Substitutions in a nanobody designed against a bacterial Hpt domain-containing protein

The target is a bacterial Hpt domain-containing protein: MTVNDLKTYGANTEEGLRRCMNNESFYLRLVKMIPGDANFPKLYDAVENGDLDIAFEAAHALKGSAGNLSLTPIFAPISEITEILRARTQTDYSALINQIREARDELAHICEE

The starting nanobody, numbered sequentially along its chain, is: DVQLVESGGGLVQAGGSLRLSCAASGFTIGGYIMYWGRQAPGKGREWVSGIAPREDYTYYASSVKGRFTISRDNAKNTLYLQMNNLKPEDTALYYCATLVETGTGDSGYTKYWGQGTQVTVSS

Co-folded model of the target and the binder:
């Protein structure tokens, strides 16, 4: 996995590197940790079970993690779902959950190469 | 309310050691990238070291690698910088810093840093 792979994925790698003291190895290491974050399955399960308190907690944590590294494909939908969950709105979350899952899965695939 | 308070600076002779502390409040340091920076007289600010969230993966500027060690104690919500074999060139105001999520979008992050603690290394 390279910084260019992340650019193609849609990450704001210039900002992400800046936040990592312009150290490429530090940035790439932190990005590799993201797909395995336990808050992804925690979010998916909580939304499926209708547990909006747990779903908000998981989404908020993922927003912080993705935002720290400027991973826009995850950060954008996670930010949106976080605000809807903050209000504990009863709605169909499946479109946002699918978008988040697809962005995480794509990143996981990139990190494996 | 996010607050970072540095301590442990002082006057030390070349070859000596100091341990800096950064007490954090208003957030849990284990969830964020934490940084040490410094500003020498008449110079710009530079990053000295950083530590990853939830893991002990670390970064050091080449000028301090092998001499400085960043660490944290999540139970005390405190960041540390152990400085060994100090040189006159290490004389600076040392500050800790972080970025904390406070809103939505890219601009939803706020940069925080402390007031700093002075380290002066005499020959």
């Amino acid at each position: 996995m390279t910084v260019n792979d992340l650019k193609t994925y849609g990450a704001n790698t210039e900002e992400g590197l800046r936040r990592c003291m312009n150290n490429e190895s530090f940035y790439l290491r932190l990005v590799k940790m993201i797909p395995g974050d336990a808050n992804f399955p925690k979010l998916y399960d909580a939304v499926e079970n209708g547990d909006l308190d747990i779903a908000f907690e998981a989404a908020h944590a993922l927003k912080g993690s993705a935002g720290n590294l400027s991973l826009t494909p995850i950060f954008a939908p996670i930010s949106e779902i976080t605000e809807i969950l903050r209000a504990r709105t009863q709605t169909d979350y499946s479109a946002l959950i699918n978008q988040i899952r697809e962005a995480r899965d794509e990143l996981a695939h990139i990190c494996e190469e | 309310d996010v607050q970072l308070v540095e301590s442990g600076g002082g006057l030390v002779q070349a070859g000596g050691s100091l341990r800096l502390s950064c007490a954090a409040s208003g957030f849990t340091i284990g969830g964020y990238i934490m940084y040490w920076g410094r500003q020498a007289p008449g110079k710009g600010r530079e990053w000295v070291s950083g530590i990853a969230p939830r893991e002990d993966y670390t970064y050091y500027a080449s000028s301090v690698k092998g001499r400085f060690t960043i660490s944290r104690d999540n139970a005390k919500n405190t960041l540390y910088l152990q400085m060994n074999n100090l040189k006159p060139e290490d004389t600076a105001l040392y500050y800790c810093a972080t970025l904390v999520e406070t809103g939505t979008g890219d601009s939803g992050y706020t940069k925080y840093w402390g007031q700093g603690t002075q380290v002066t290394v005499s020959s």

None of these binders has been made or assayed, so all structures and effects on binding are predictions.

The first design combines Y57E in CDR2 with Y109E in CDR3, and is predicted to be very harmful. In the starting nanobody, Y57 rests against target F26 and R29, while Y109 lies on target G67 and F75 and hydrogen-bonds to the K63 backbone. The variant cannot be placed reliably on the target. Replacing broad rings with charged groups plausibly costs nonpolar packing, though the two effects cannot be separated. The starting sequence is retained.

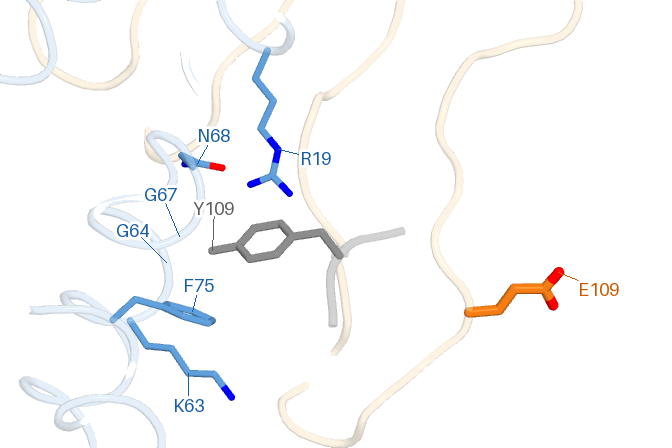
Y109E laid onto the earlier pose, with the old side chain gray, the new one orange, and target residues including K63, G67 and F75 blue. Dashes in these pictures mark polar contacts in a single prediction; only those that persist from model to model count as bonds in the text.

A52Q, in CDR2, is predicted to be harmful relative to the start. The alanine fits against F26 and L30 on a target helix. No dependable pose emerges with glutamine, but a longer, polar side chain is probably a poor fit so close to these hydrophobic residues.

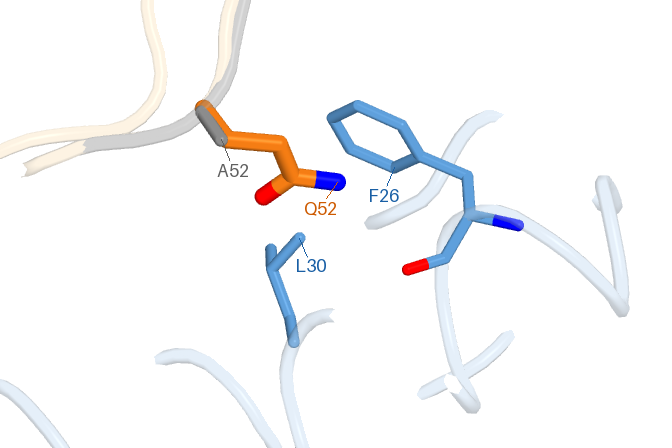
A52Q laid onto the earlier pose, beside target F26 and L30.

Pairing E55P in CDR2 with E101Q in CDR3 is predicted to be helpful. Binder position 55 gives up its salt bridge with target R29 but still touches target M33. Position 101 loses its salt bridge and packing with target K63 and finds no lasting partner. Meanwhile, binder Y57 gains target L30 and M33, and binder Y35 gains target C20, although binder I33 leaves L30. Better packing nearby may outweigh the lost salt bridges. Both substitutions are carried forward in the best design so far.

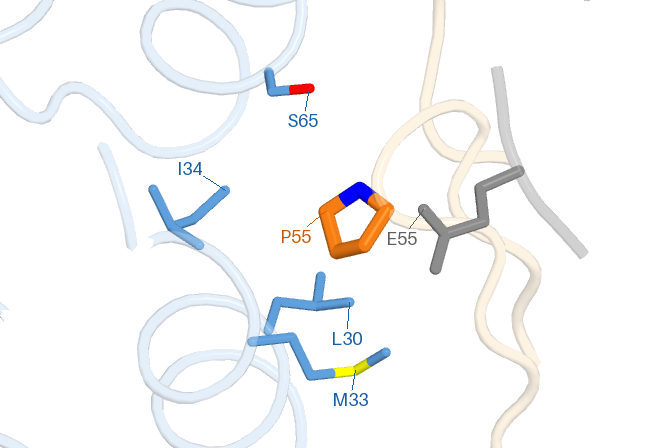
E55P near target L30, M33, I34 and S65, with the old binder laid onto the new pose.

On this background, I33V in CDR1 is predicted to be very harmful. The isoleucine contacts target F26 and N68, whereas the valine variant has no trustworthy placement. Valine is similarly branched and hydrophobic but one carbon smaller, which suggests that exact fit matters here.

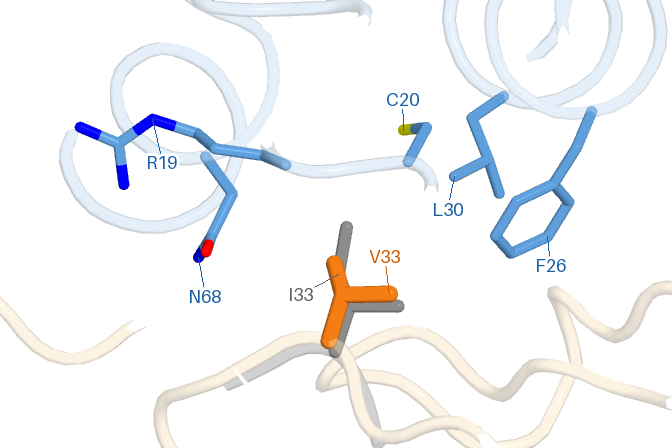
I33V among target R19, C20, F26, L30 and N68.

The next design introduces Y35Q in CDR1 and R54L in CDR2, which together are predicted to be very helpful. Glutamine preserves the tyrosine's hydrogen bond to the target R19 backbone and its packing with C20, M21 and F26, though not the bond to the C20 backbone. At binder position 54, contact shifts from target A61 to L30 and S65. Binder W47, Y59 and A97 also pick up target N23, S25 and M21, respectively. A slimmer residue at 35 and a nonpolar one at 54 may let the surfaces settle together, but neither can be credited alone. Both are kept.

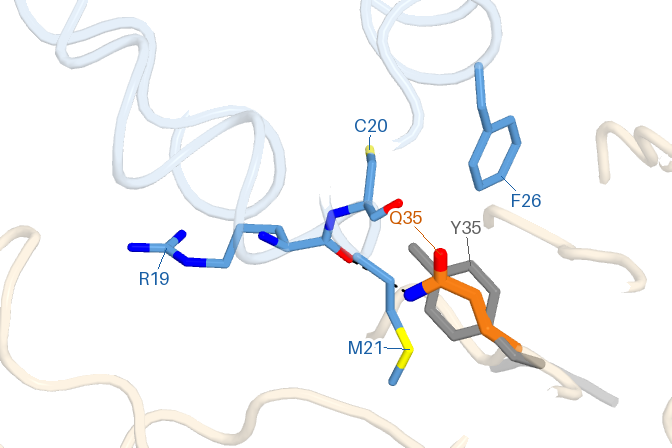
Y35Q beside target R19, C20, M21 and F26.

Against the new best design so far, S107Y in CDR3 is predicted to be strongly harmful. Serine only grazes target E15, and tyrosine merely brushes target N12, E15 and T72. Although binder L54 gains target I34, the backbones of binder D106 and Y109 lose their hydrogen bonds to target R19 and R18, respectively. The ring appears to displace the loop while offering little in return.

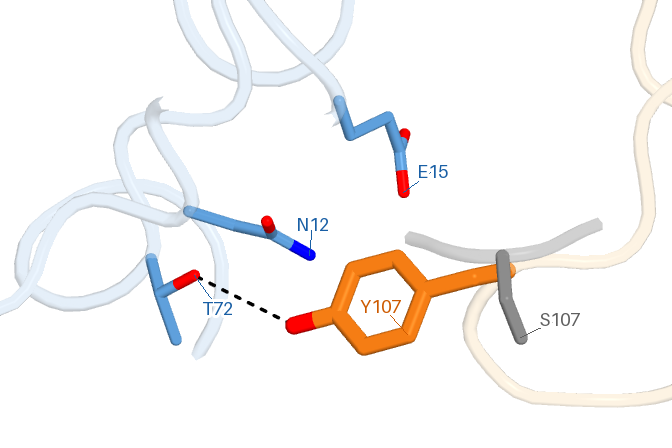
S107Y with target N12, E15 and T72.

L99D, also in CDR3, is predicted to be helpful. Leucine lies against target R18 and R19, and aspartate retains only the R19 contact. Binder D106 and Y109 gain packing with target T72 and G67, respectively, and binder Y95 replaces A97 against target M21. A negative charge plausibly suits the neighboring arginines, although no salt bridge is modelled. The substitution joins the best design so far.

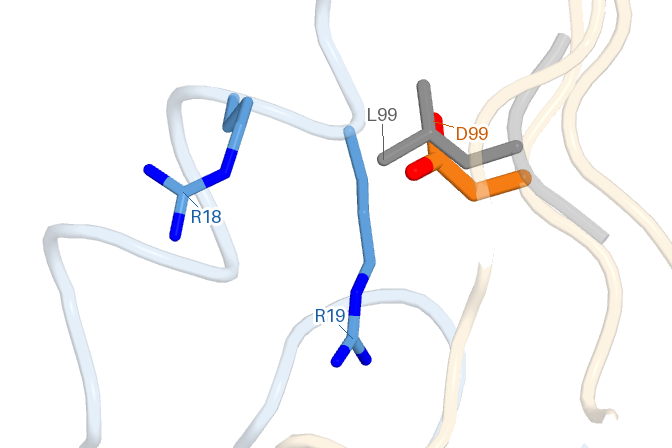
L99D next to target R18 and R19.

Combining the CDR1 reversion Q35Y with D106P in CDR3 is predicted to be harmful. Here the tyrosine touches only target M21, forfeiting the glutamine's contacts with R19, C20 and F26. Binder D106 lies against target S70, T72 and F75, hydrogen-bonds to T72, and bonds through its backbone to R19; proline keeps just the R19 and F75 interactions. Gains by binder Y57 and Y59 evidently fail to compensate, and neither substitution is kept.

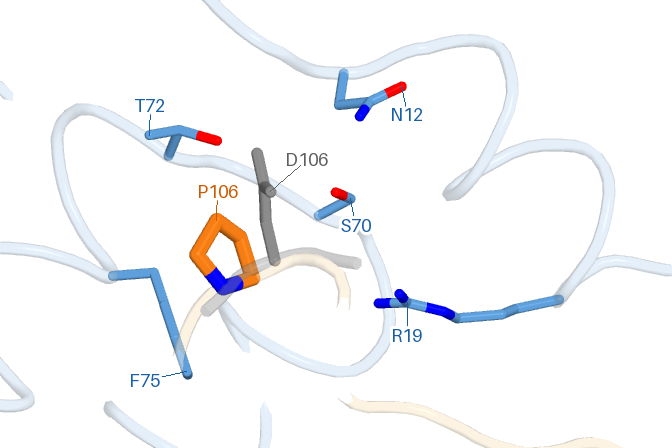
D106P near target R19, S70, T72 and F75.

A very harmful effect is predicted for G50S in CDR2. Glycine scarcely reaches target F26, while serine presses against it. At the same time, binder Q35 and W47 lose F26, and binder L54 loses target L30. The absence of a side chain at position 50 probably leaves room for these other residues to close in.

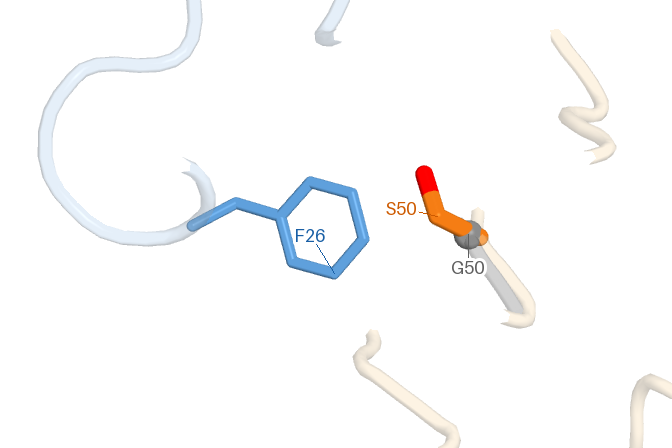
G50S beside target F26.

Y32N and Q35Y, both in CDR1, are jointly predicted to be very harmful. Binder position 32 only skims target N68 with either side chain. Tyrosine at 35 keeps the bond to the target R19 backbone and packs with R19, C20 and M21, but misses F26. As in the previous Q35Y design, binder I33 loses target L30 and binder W47 loses target N23 and F26, while binder Y59 gains target M21 and N23. The recurrence suggests that the tyrosine rearranges this patch, though Y32N may add its own cost.

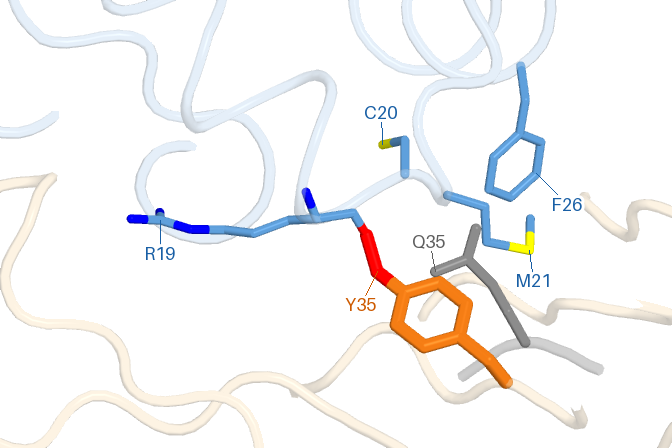
Q35Y with target R19, C20, M21 and F26.

When I33L in CDR1 accompanies D106Y in CDR3, the result is predicted to be highly harmful. Leucine holds on to target F26 and L30 but loses N68, and the tyrosine makes no persistent contact in place of the aspartate's bonds and packing. Either change could be responsible, although the lost N68 contact fits a need for isoleucine's particular shape.

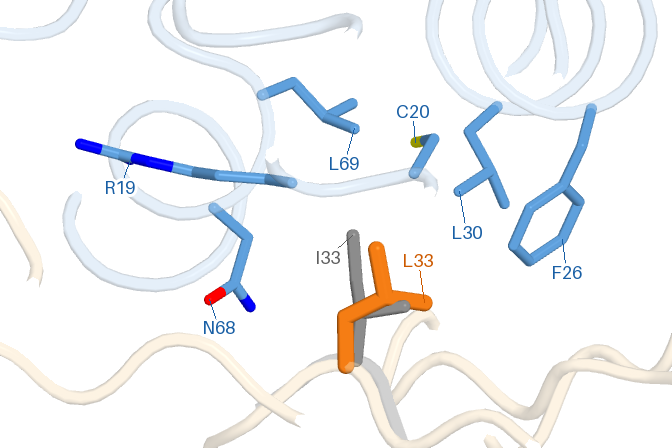
I33L among target residues including F26, L30, N68 and L69.

The design carrying Y59R in CDR2 and D106S in CDR3 is predicted to be harmful. Binder Y59 lies along target S25, F26 and R29 and hydrogen-bonds to S25 and R29. Arginine still touches F26 and R29, but loses those bonds and brings a positive charge close to R29, where repulsion is likely. Serine at binder position 106 preserves only the backbone bond to target R19, so both sites may contribute.

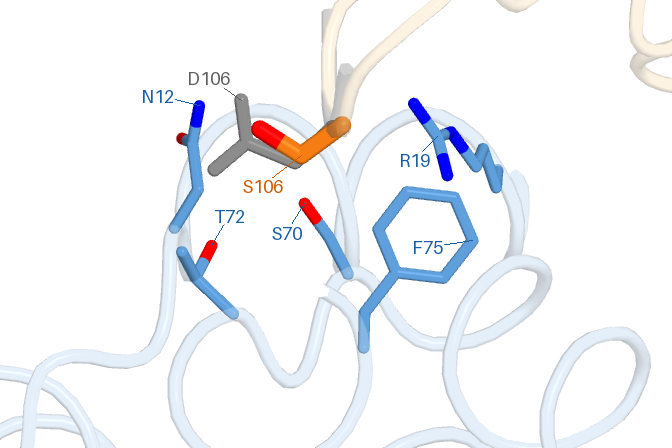
D106S near target R19, S70, T72 and F75.

Introducing two prolines, D56P in CDR2 and D106P in CDR3, is predicted to be very harmful. Binder position 56 has no stable target contact before or after, and P106 again gives up target S70 and T72. Binder L54 loses target L30, binder Y59 loses its bond to target R29, and binder D99 approaches the like-charged target E15, although binder Y109 gains target N68. Proline's restricted backbone may distort either loop.

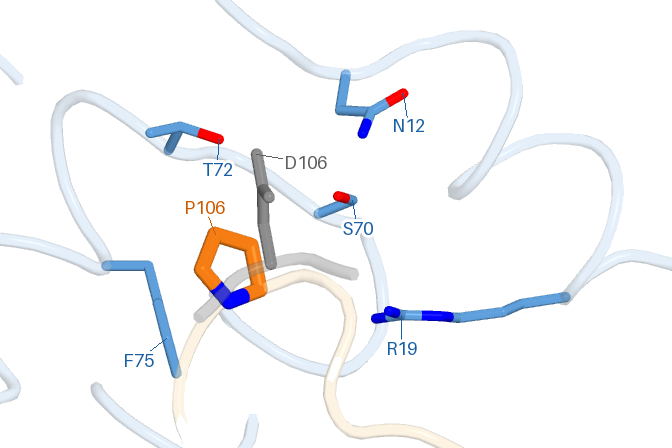
D106P with target N12, R19, S70, T72 and F75.

On its own, D106Y is predicted to be harmful. This time the tyrosine keeps the backbone bond to target R19 and rests on T72 and F75, but the S70 contact and the T72 hydrogen bond disappear. Aromatic packing seems an inadequate replacement for the aspartate's polar fit. The penalty is smaller than with I33L included, implying that the leucine adds harm in that pair.

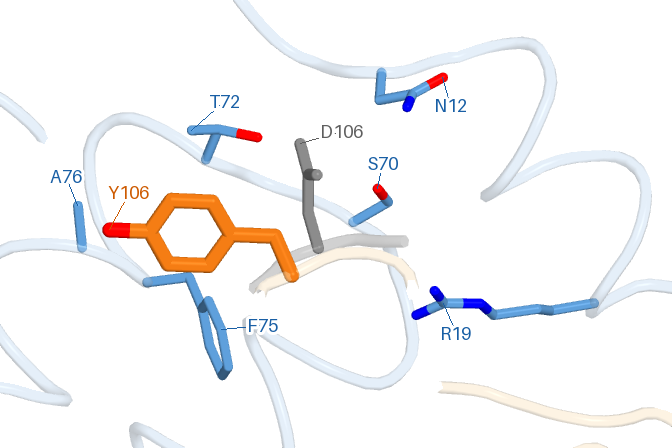
D106Y beside target R19, S70, T72, F75 and A76.

At the adjacent CDR3 position, G105I is predicted to be harmful. Neither residue makes more than glancing contact with target F75, so the added hydrophobic bulk gains little. Binder D106 loses its packing against target T72, and binder Y59 its bond to target S25. Glycine may permit a loop shape that a branched residue resists.

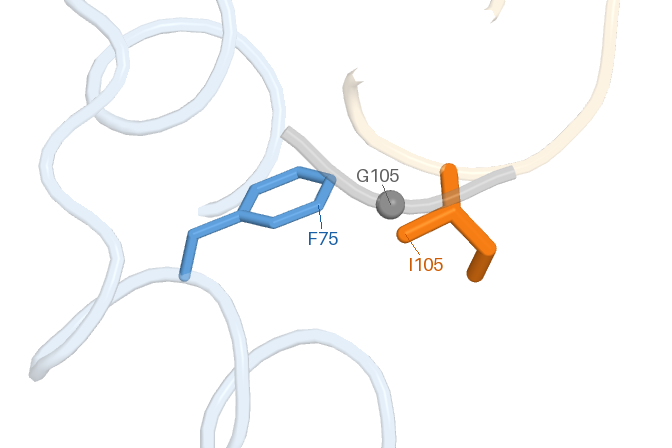
G105I near target F75.

P53G in CDR2 together with D106F in CDR3 is predicted to be very harmful. The proline lightly touches target S65 and N68, and glycine loses even this. Phenylalanine contacts target N12, S70 and F75 and keeps the backbone bond to R19, but no longer engages T72. Binder W113 gains target M21, yet binder L54 leaves target L30 and binder Y59 loses its bond to target S25. A looser CDR2 may compound the loss of the aspartate.

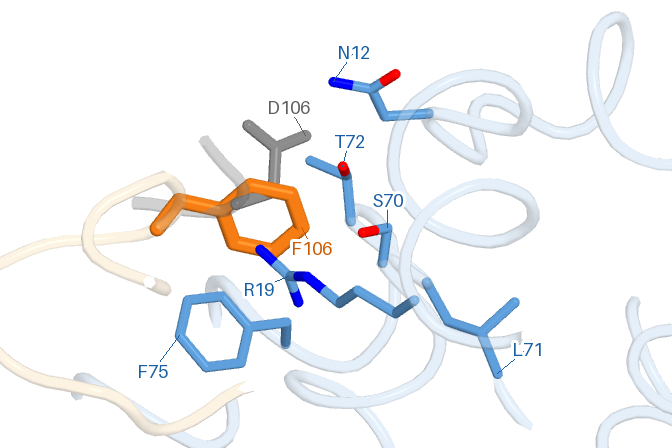
D106F among target residues including N12, R19, S70, T72 and F75.

The best design overall carries Y35Q, R54L, E55P, L99D and E101Q, a combination predicted to be very helpful relative to the start, with a confidently modelled interface. Its sequence is: DVQLVESGGGLVQAGGSLRLSCAASGFTIGGYIMQWGRQAPGKGREWVSGIAPLPDYTYYASSVKGRFTISRDNAKNTLYLQMNNLKPEDTALYYCATDVQTGTGDSGYTKYWGQGTQVTVSS

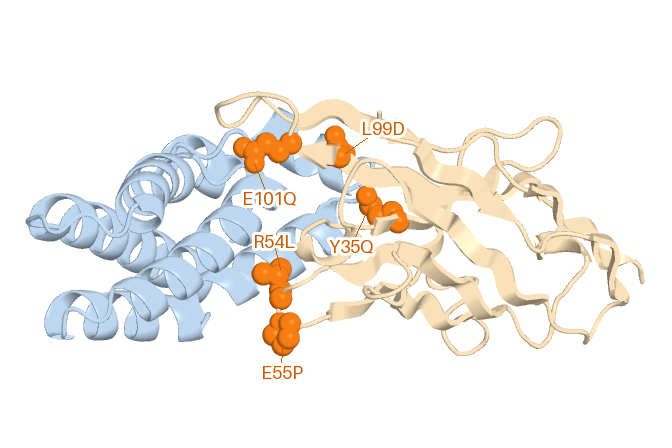
The final complex, with the target pale blue, the binder pale orange, and side chains that differ from the start as orange spheres.

The predictions favor a binder that closely covers the target's hydrophobic patch at M21, F26, L30, M33 and I34. Binder I33, W47, L54 and Y57 supply much of this cover with aliphatic and aromatic side chains, and isoleucine is preferred to its near relatives at 33. Small residues at 50 and 52 appear to leave the necessary room. Among the binder's polar contacts, the models favor glutamine at 35 for the target R19 backbone, tyrosine at 59 for target S25 and R29, aspartate at 99 beside target R19, and aspartate at 106 for target T72. The preferences at 35, 54, 57 and 59, like that for tyrosine at 109, rest on paired substitutions and are less certain.

The predictions disfavor added bulk at binder positions 50, 52, 105 and 107, exchanging the tyrosines at 57, 59 and 109 for charged residues, and any tested replacement of D106. The starting salt bridges from 55 and 101 appear dispensable, so close packing and well-placed hydrogen bonds seem to matter more for predicted binding than pairing every charge on the target.